Client: Which surface does my nanobody cover on its target, a STAS/SEC14 domain-containing protein from Planctomycetota?

Target: MASLSGFRPLNVEQLLEAVEQLSPTERQAFQLRLVARQGENDGSSPDEETLIRAALARLPDAAERRLRRLIARSEQGRLTPKELTDYQSLAREAQRIDAARAEALADLARRRRQSVRAVKAAIEHEGRADDA

Starting nanobody: QVKLEESGGGLVQAGGSLRLSCAASERPFFIPQMAWFRQAPGAEREFVAVIFWFDGSTYYADSVKGRFTISRDNAKVTVYLQMNNLKREDTAVYFCAVGYPGRNLGLSDDADYWGQGTQVTVSS

Computed backbone of the complex, before any changes:
Amino acid sequence: MASLSGFRPLNVEQLLEAVEQLSPTERQAFQLRLVARQGENDGSSPDEETLIRAALARLPDAAERRLRRLIARSEQGRLTPKELTDYQSLAREAQRIDAARAEALADLARRRRQSVRAVKAAIEHEGRADDA
Amino acid sequence: QVKLEESGGGLVQAGGSLRLSCAASERPFFIPQMAWFRQAPGAEREFVAVIFWFDGSTYYADSVKGRFTISRDNAKVTVYLQMNNLKREDTAVYFCAVGYPGRNLGLSDDADYWGQGTQVTVSS
């Protein structure tokens, strides 16, 4: 028994390859979870700019439009089996973004000593100013 | 259209426990977010807890973390709120809420459907 390092983590290249196989929304969620784990382990936390990006994250426009159409159809009647499969795939991706956004908003609210409603309004105003 | 029915509210002494239930009557078996909110008299409605359907992840308001547990019934579209170590400050009408993907239901009141609410009263 020569070393306590007998267990080897994946090397950096293997990790990069695995992350590249994730969808864009899964990659964003992974990054938020990774940062959260590092903060727990070493006491550091994501910076405010990272949290703001997560709080503003959305599905790509085309996917969002398709999701909204499927929701509307589901409320008017039953989805076909193919539509249901498409909905479930899009809903899973949207949910990963929704969860990451909720965690980011909660963290920002704690840091700023504001309600989530106030933080959400402030971030949306800041985002609009940056777009100008 | 989804209808939400809360149950399990009532009067309880401080330090006690209650379990709330919320069932969706129209079975939108692909609704991904269910949550609890509460509103005390004269106050704004505030977030309590959320559970995301696909991965079961949960988030809690800081004021209830460690005391309340949100859970779901895997066989039904039903969510529960187990409330332990209740305090007078927990007295409120508790609302079940549902959001489709893309809503910010977890920490805001941006929900697609709301229940009628169930009263929880904590006495000393």

Consultant: It covers a helical face, roughly I71 to R117, where small alanines and other nonpolar side chains lie among charged ones. Numbering is sequential along each chain, with no antibody scheme. Every structure and binding effect here is computed, and however plausible, none is measured. Each round is compared with the reference, the best design so far.

Client: Would G106L make the binder better?

Consultant: Probably, yes, by a large predicted margin, so it becomes the reference. In CDR3, glycine has no steady contact, whereas leucine packs against the target's A102 and V116. Neighbouring binder L107 trades A102 and A106 for R117 and K120. Covering a nonpolar patch likely explains the gain.

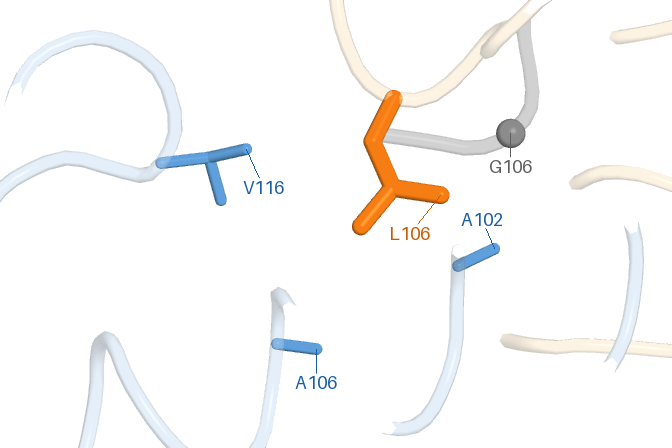
G106L beside the target's A102, A106 and V116, with the old side chain gray, the new one orange and target residues blue. Each close-up shows one of several predicted models, with close polar atoms joined by dashes; only those that persist from model to model count as bonds in the text.

Client: Does P32D weaken or strengthen the grip?

Consultant: It weakens the predicted grip. This CDR1 proline makes a backbone hydrogen bond to the target's Q95. Aspartate rests against Q95 but brings negative charge near the target's D98, and binder Q33 loses its hydrogen bond there. Repulsion is a plausible cause.

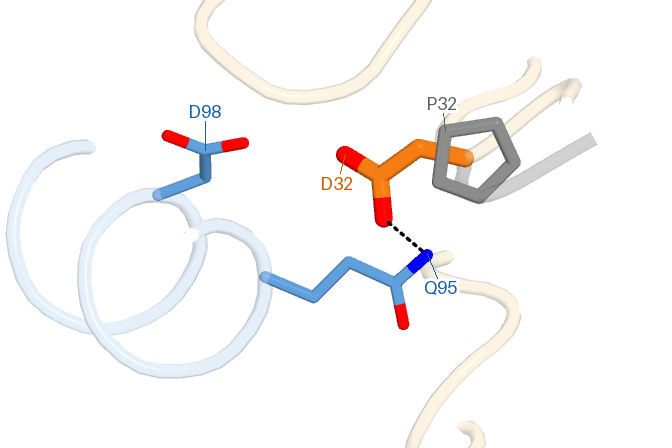
P32D with the target's Q95 and D98.

Client: How does P101W compare with the reference in affinity?

Consultant: It falls short in the prediction. In CDR3, proline touches the target's A91, and tryptophan adds L67, I71, A94 and Q95. However, hydrogen bonds from binder Q33 to D98 and binder Y100 to E75 disappear, suggesting that the swap unsettles its neighbours.

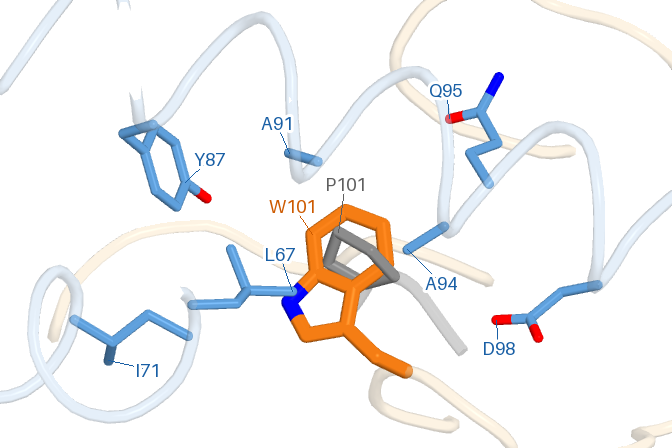
P101W among the target's L67, I71, A91, A94 and Q95.

Client: Would I31W+Y59V bind better or worse?

Consultant: Better, as modelled, and both edits carry forward. In CDR1, isoleucine has no steady contact, while tryptophan lies against the target's Q88 and R92 and hydrogen-bonds to Q95 through its backbone. In CDR2, valine exchanges tyrosine's A106 contact and R110 hydrogen bond for packing on A102. Either edit could be responsible.

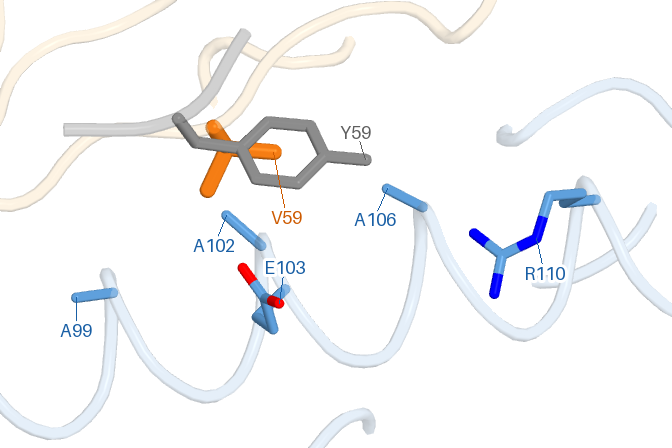
Y59V near the target's A102, A106 and R110.

Client: Would F52Y improve the binder?

Consultant: Probably not; predicted binding looks unchanged, so the reference stays. Both CDR2 rings cover the target's D98 and A99, though tyrosine lets go of A102. The added hydroxyl appears tolerated but finds no evident partner.

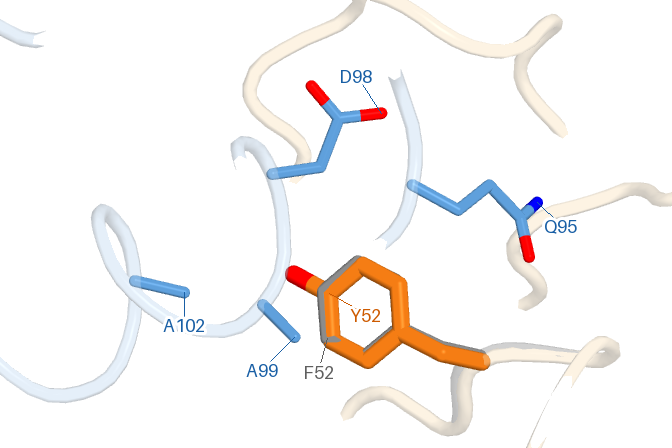
F52Y with the target's D98, A99 and A102.

Client: Does F52D+Y100K+L106F tighten or loosen the hold?

Consultant: It loosens the predicted hold greatly. No reliable binding arrangement emerges, so the new contacts are unknown. The edits remove the ring over the target's D98 and A99, replace the CDR3 tyrosine that touches I71 and bonds to E75, and enlarge the leucine against V116. Aspartate near D98 could repel, but the blame cannot be divided.

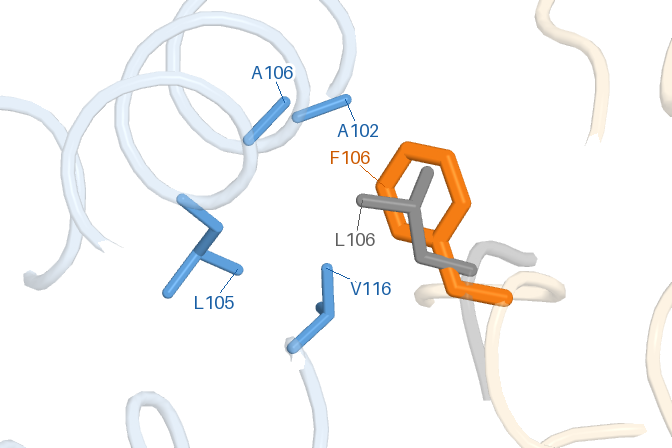
L106F with the target's A102, L105, A106 and V116.

Client: How does W31T+P32V+F52Y compare in affinity?

Consultant: It is predicted to outperform the reference and replaces it. T31 leaves the target's Q88 and R92, packs on Y87 and A91, and hydrogen-bonds to Y87. Binder W53, in CDR2, picks up Q88, A91 and R92, perhaps using the space vacated. V32, like proline, only grazes Q95, while Y52 swaps A102 for Q95. F52Y was neutral alone, which points toward the CDR1 edits or the combination.

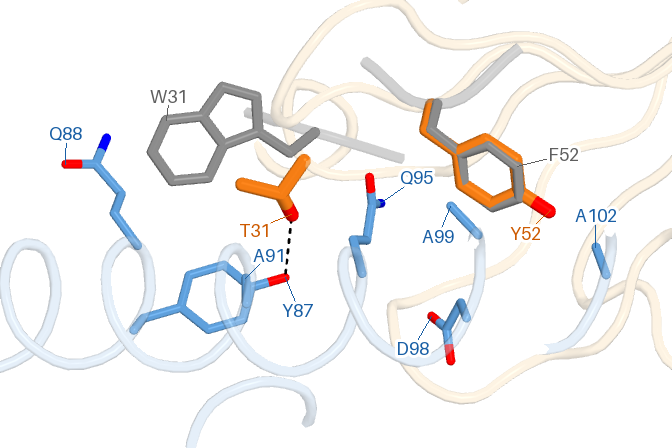
F52Y and W31T with the target's Y87, Q88, A91, Q95, D98 and A99.

Client: Would P101V+N104D bind better or worse?

Consultant: Worse, by prediction. In CDR3, D104 turns asparagine's glancing contacts into salt bridges with the target's R58, R101 and K120. Valine moves off A91 toward L67 and A94, while binder T31 loses its backbone bond to Q95. The favourable charge pairing apparently cannot cover the cost.

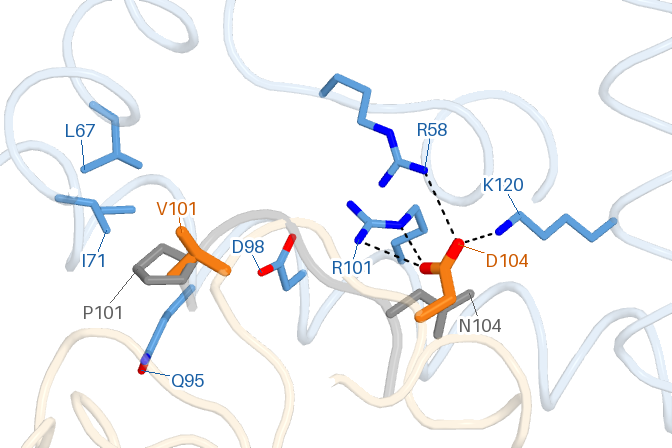
P101V and N104D with the target's R58, L67, Q95, R101 and K120.

Client: Would T31K+V59L make a better binder?

Consultant: Probably not; the computed result is about level, so neither edit is kept. Lysine gives up threonine's hydrogen bond to the target's Y87 but packs on Y87 and Q88 and retains the backbone bond to Q95. Leucine touches A102 where valine touches E103. These look like even trades.

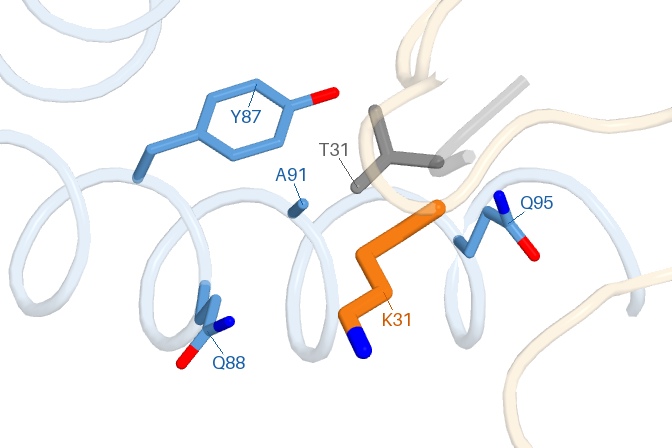
T31K beside the target's Y87, Q88, A91 and Q95.

Client: Does G102L weaken or strengthen the grip?

Consultant: Neither; the modelled grip is essentially unchanged, and glycine stays. This CDR3 glycine's backbone bonds to the target's D98 and R101. Leucine keeps only the D98 bond but reaches E64, L67 and R68, so new packing may offset the loss.

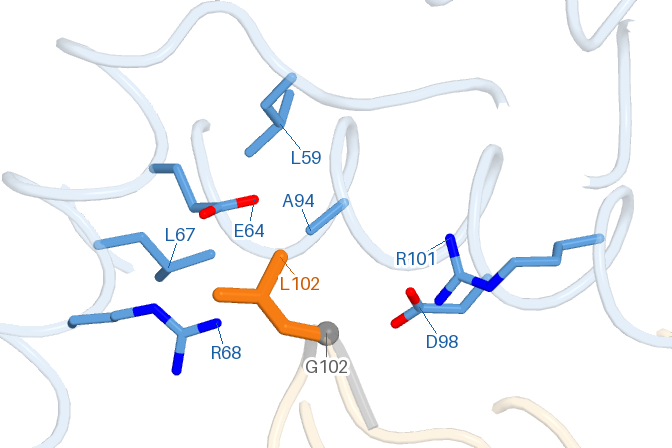
G102L with the target's E64, L67, R68, D98 and R101.

Client: Where does P101T stand against the reference?

Consultant: Far below it in predicted affinity. Threonine contacts the target's L67 and A94 instead of A91 and Q95, and binder T31 and W53 also lose A91. Proline's ring restricts the backbone and may hold CDR3 in a shape that suits the neighbouring loops.

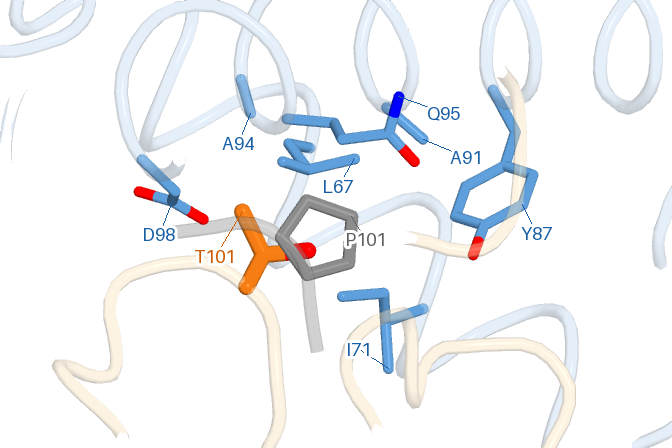
P101T among the target's L67, A91, A94 and Q95.

Client: Would P101V alone bind better or worse?

Consultant: Much worse, as computed. Valine touches the target's L67, A91 and A94 but drops Q95, as does the backbone bond from binder T31. Aromatic, polar and small nonpolar replacements all do worse, supporting a role for proline's shape. The milder loss with P101V+N104D suggests that D104 compensates partly, though it is untested alone.

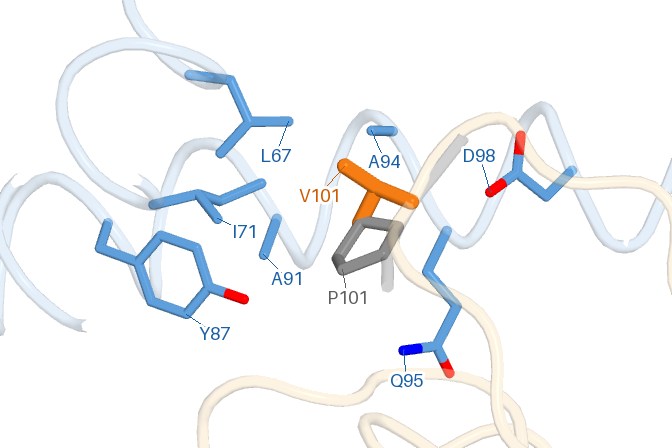
P101V among the target's L67, A91, A94 and Q95.

Client: Would F54D+G102D improve the binder?

Consultant: Probably not; predicted binding looks far worse. In CDR2, F54 lies across the target's R92, Q95, R96 and A99. Aspartate forms salt bridges with both arginines but covers less. D102 pairs with R68 yet loses glycine's backbone bonds to D98 and R101, and binder Q33 releases D98. Salt bridges seem poor substitutes here, though neither edit is isolated.

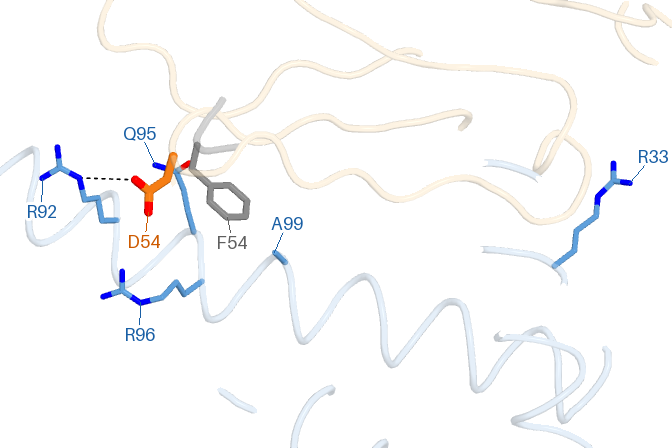
F54D with the target's R92, Q95, R96 and A99.

Client: Does T31K alone strengthen or weaken the grip?

Consultant: Neither, in the prediction, so threonine stays. Lysine again keeps the backbone bond to the target's Q95 and packs on Y87 and Q88. Threonine's Y87 hydrogen bond goes, as does binder W53's packing on Q88, A91 and R92. Those contacts seem replaceable, perhaps because binder F30 gains a backbone bond to Y87 and F54 reaches A91.

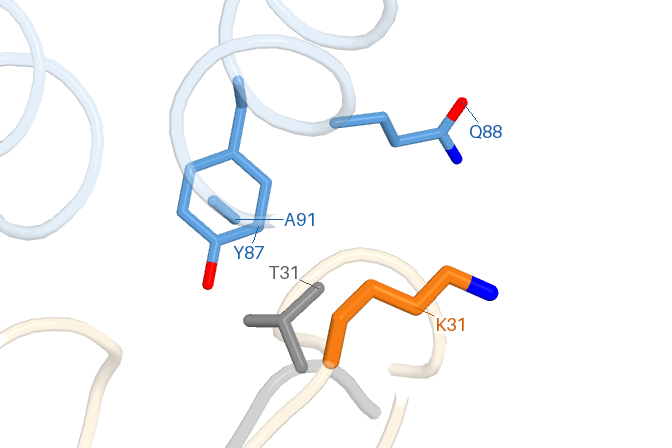
T31K with the target's Y87, Q88 and A91.

Client: How does V32I+L106F compare in affinity?

Consultant: It is expected to fall short of the reference. Isoleucine, like valine, only brushes the target's Q95. Phenylalanine keeps leucine's A102 and V116 contacts and adds L105. The contacts do not explain the decline, and either edit could cause it.

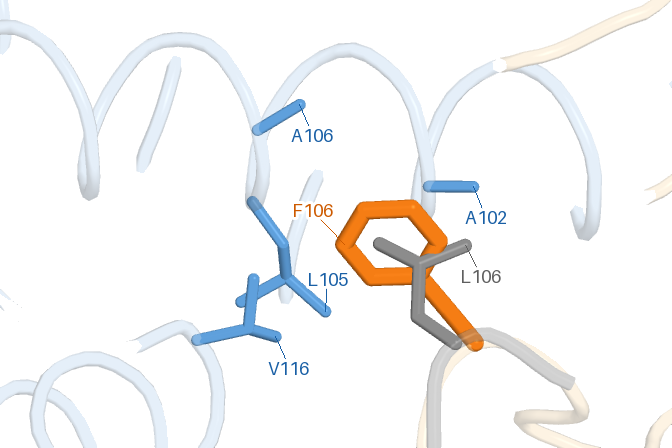
L106F beside the target's A102, L105 and V116.

Client: Would V32S+Y52R+P101V bind better or worse?

Consultant: Far worse, as modelled, and the binder shifts on the target. Serine still just skims the target's Q95, arginine loses tyrosine's packing on D98, and V101 trades Q95 for L67 and A94. Binder T31 loses Y87 and A91. P101V is very costly alone, so the other edits' effects remain unclear.

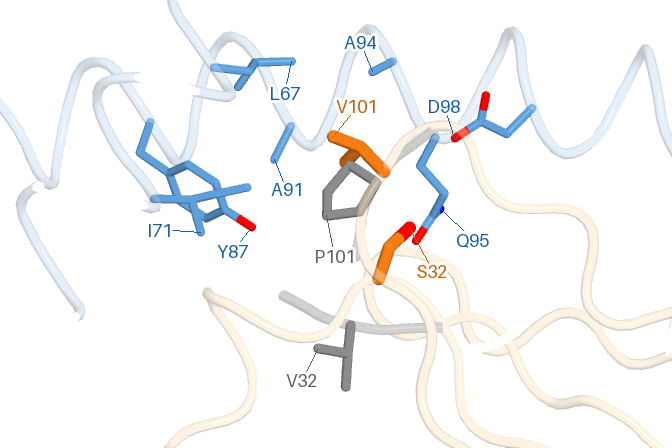
P101V and V32S with the target's L67, Y87, A91, A94, Q95 and D98.

Client: Which design comes out best overall?

Consultant: The one carrying I31T+P32V+F52Y+Y59V+G106L. It has a confidently modelled interface and is predicted to bind far better than the start.

Final nanobody: QVKLEESGGGLVQAGGSLRLSCAASERPFFTVQMAWFRQAPGAEREFVAVIYWFDGSTVYADSVKGRFTISRDNAKVTVYLQMNNLKREDTAVYFCAVGYPGRNLLLSDDADYWGQGTQVTVSS

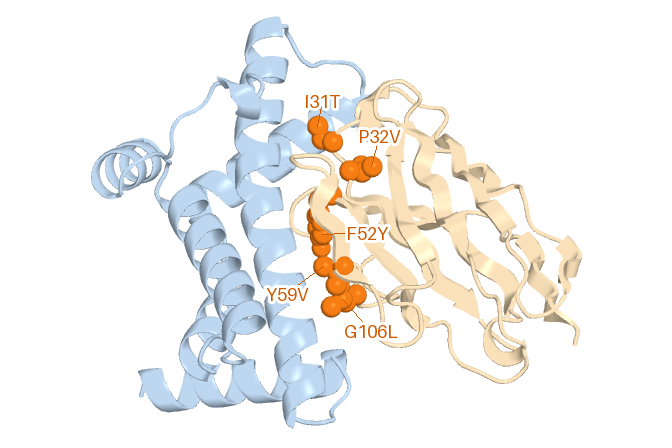
The final complex, with the target pale blue, the binder pale orange and side chains that differ from the start as orange spheres.

Client: What does this target want from a binder?

Consultant: The predictions favor leucine at binder position 106, against the target's A102 and V116, and proline at 101, against A91 and Q95. They favor designs that keep aromatic rings at 52 to 54 along the helix from Q88 to A99, with phenylalanine or tyrosine serving at 52. Position 31 accepts threonine or lysine, both bonding to Q95 through the backbone, and 102 accepts glycine or leucine.

The best design also holds polar links from binder Q33 to the target's D98, Y100 and Y113 to E75, D62 to R110, and D109 to R117, though none is tested by an isolated edit. The predictions argue against replacing P101, putting an acid near D98, or sacrificing aromatic packing and backbone bonds together for salt bridges.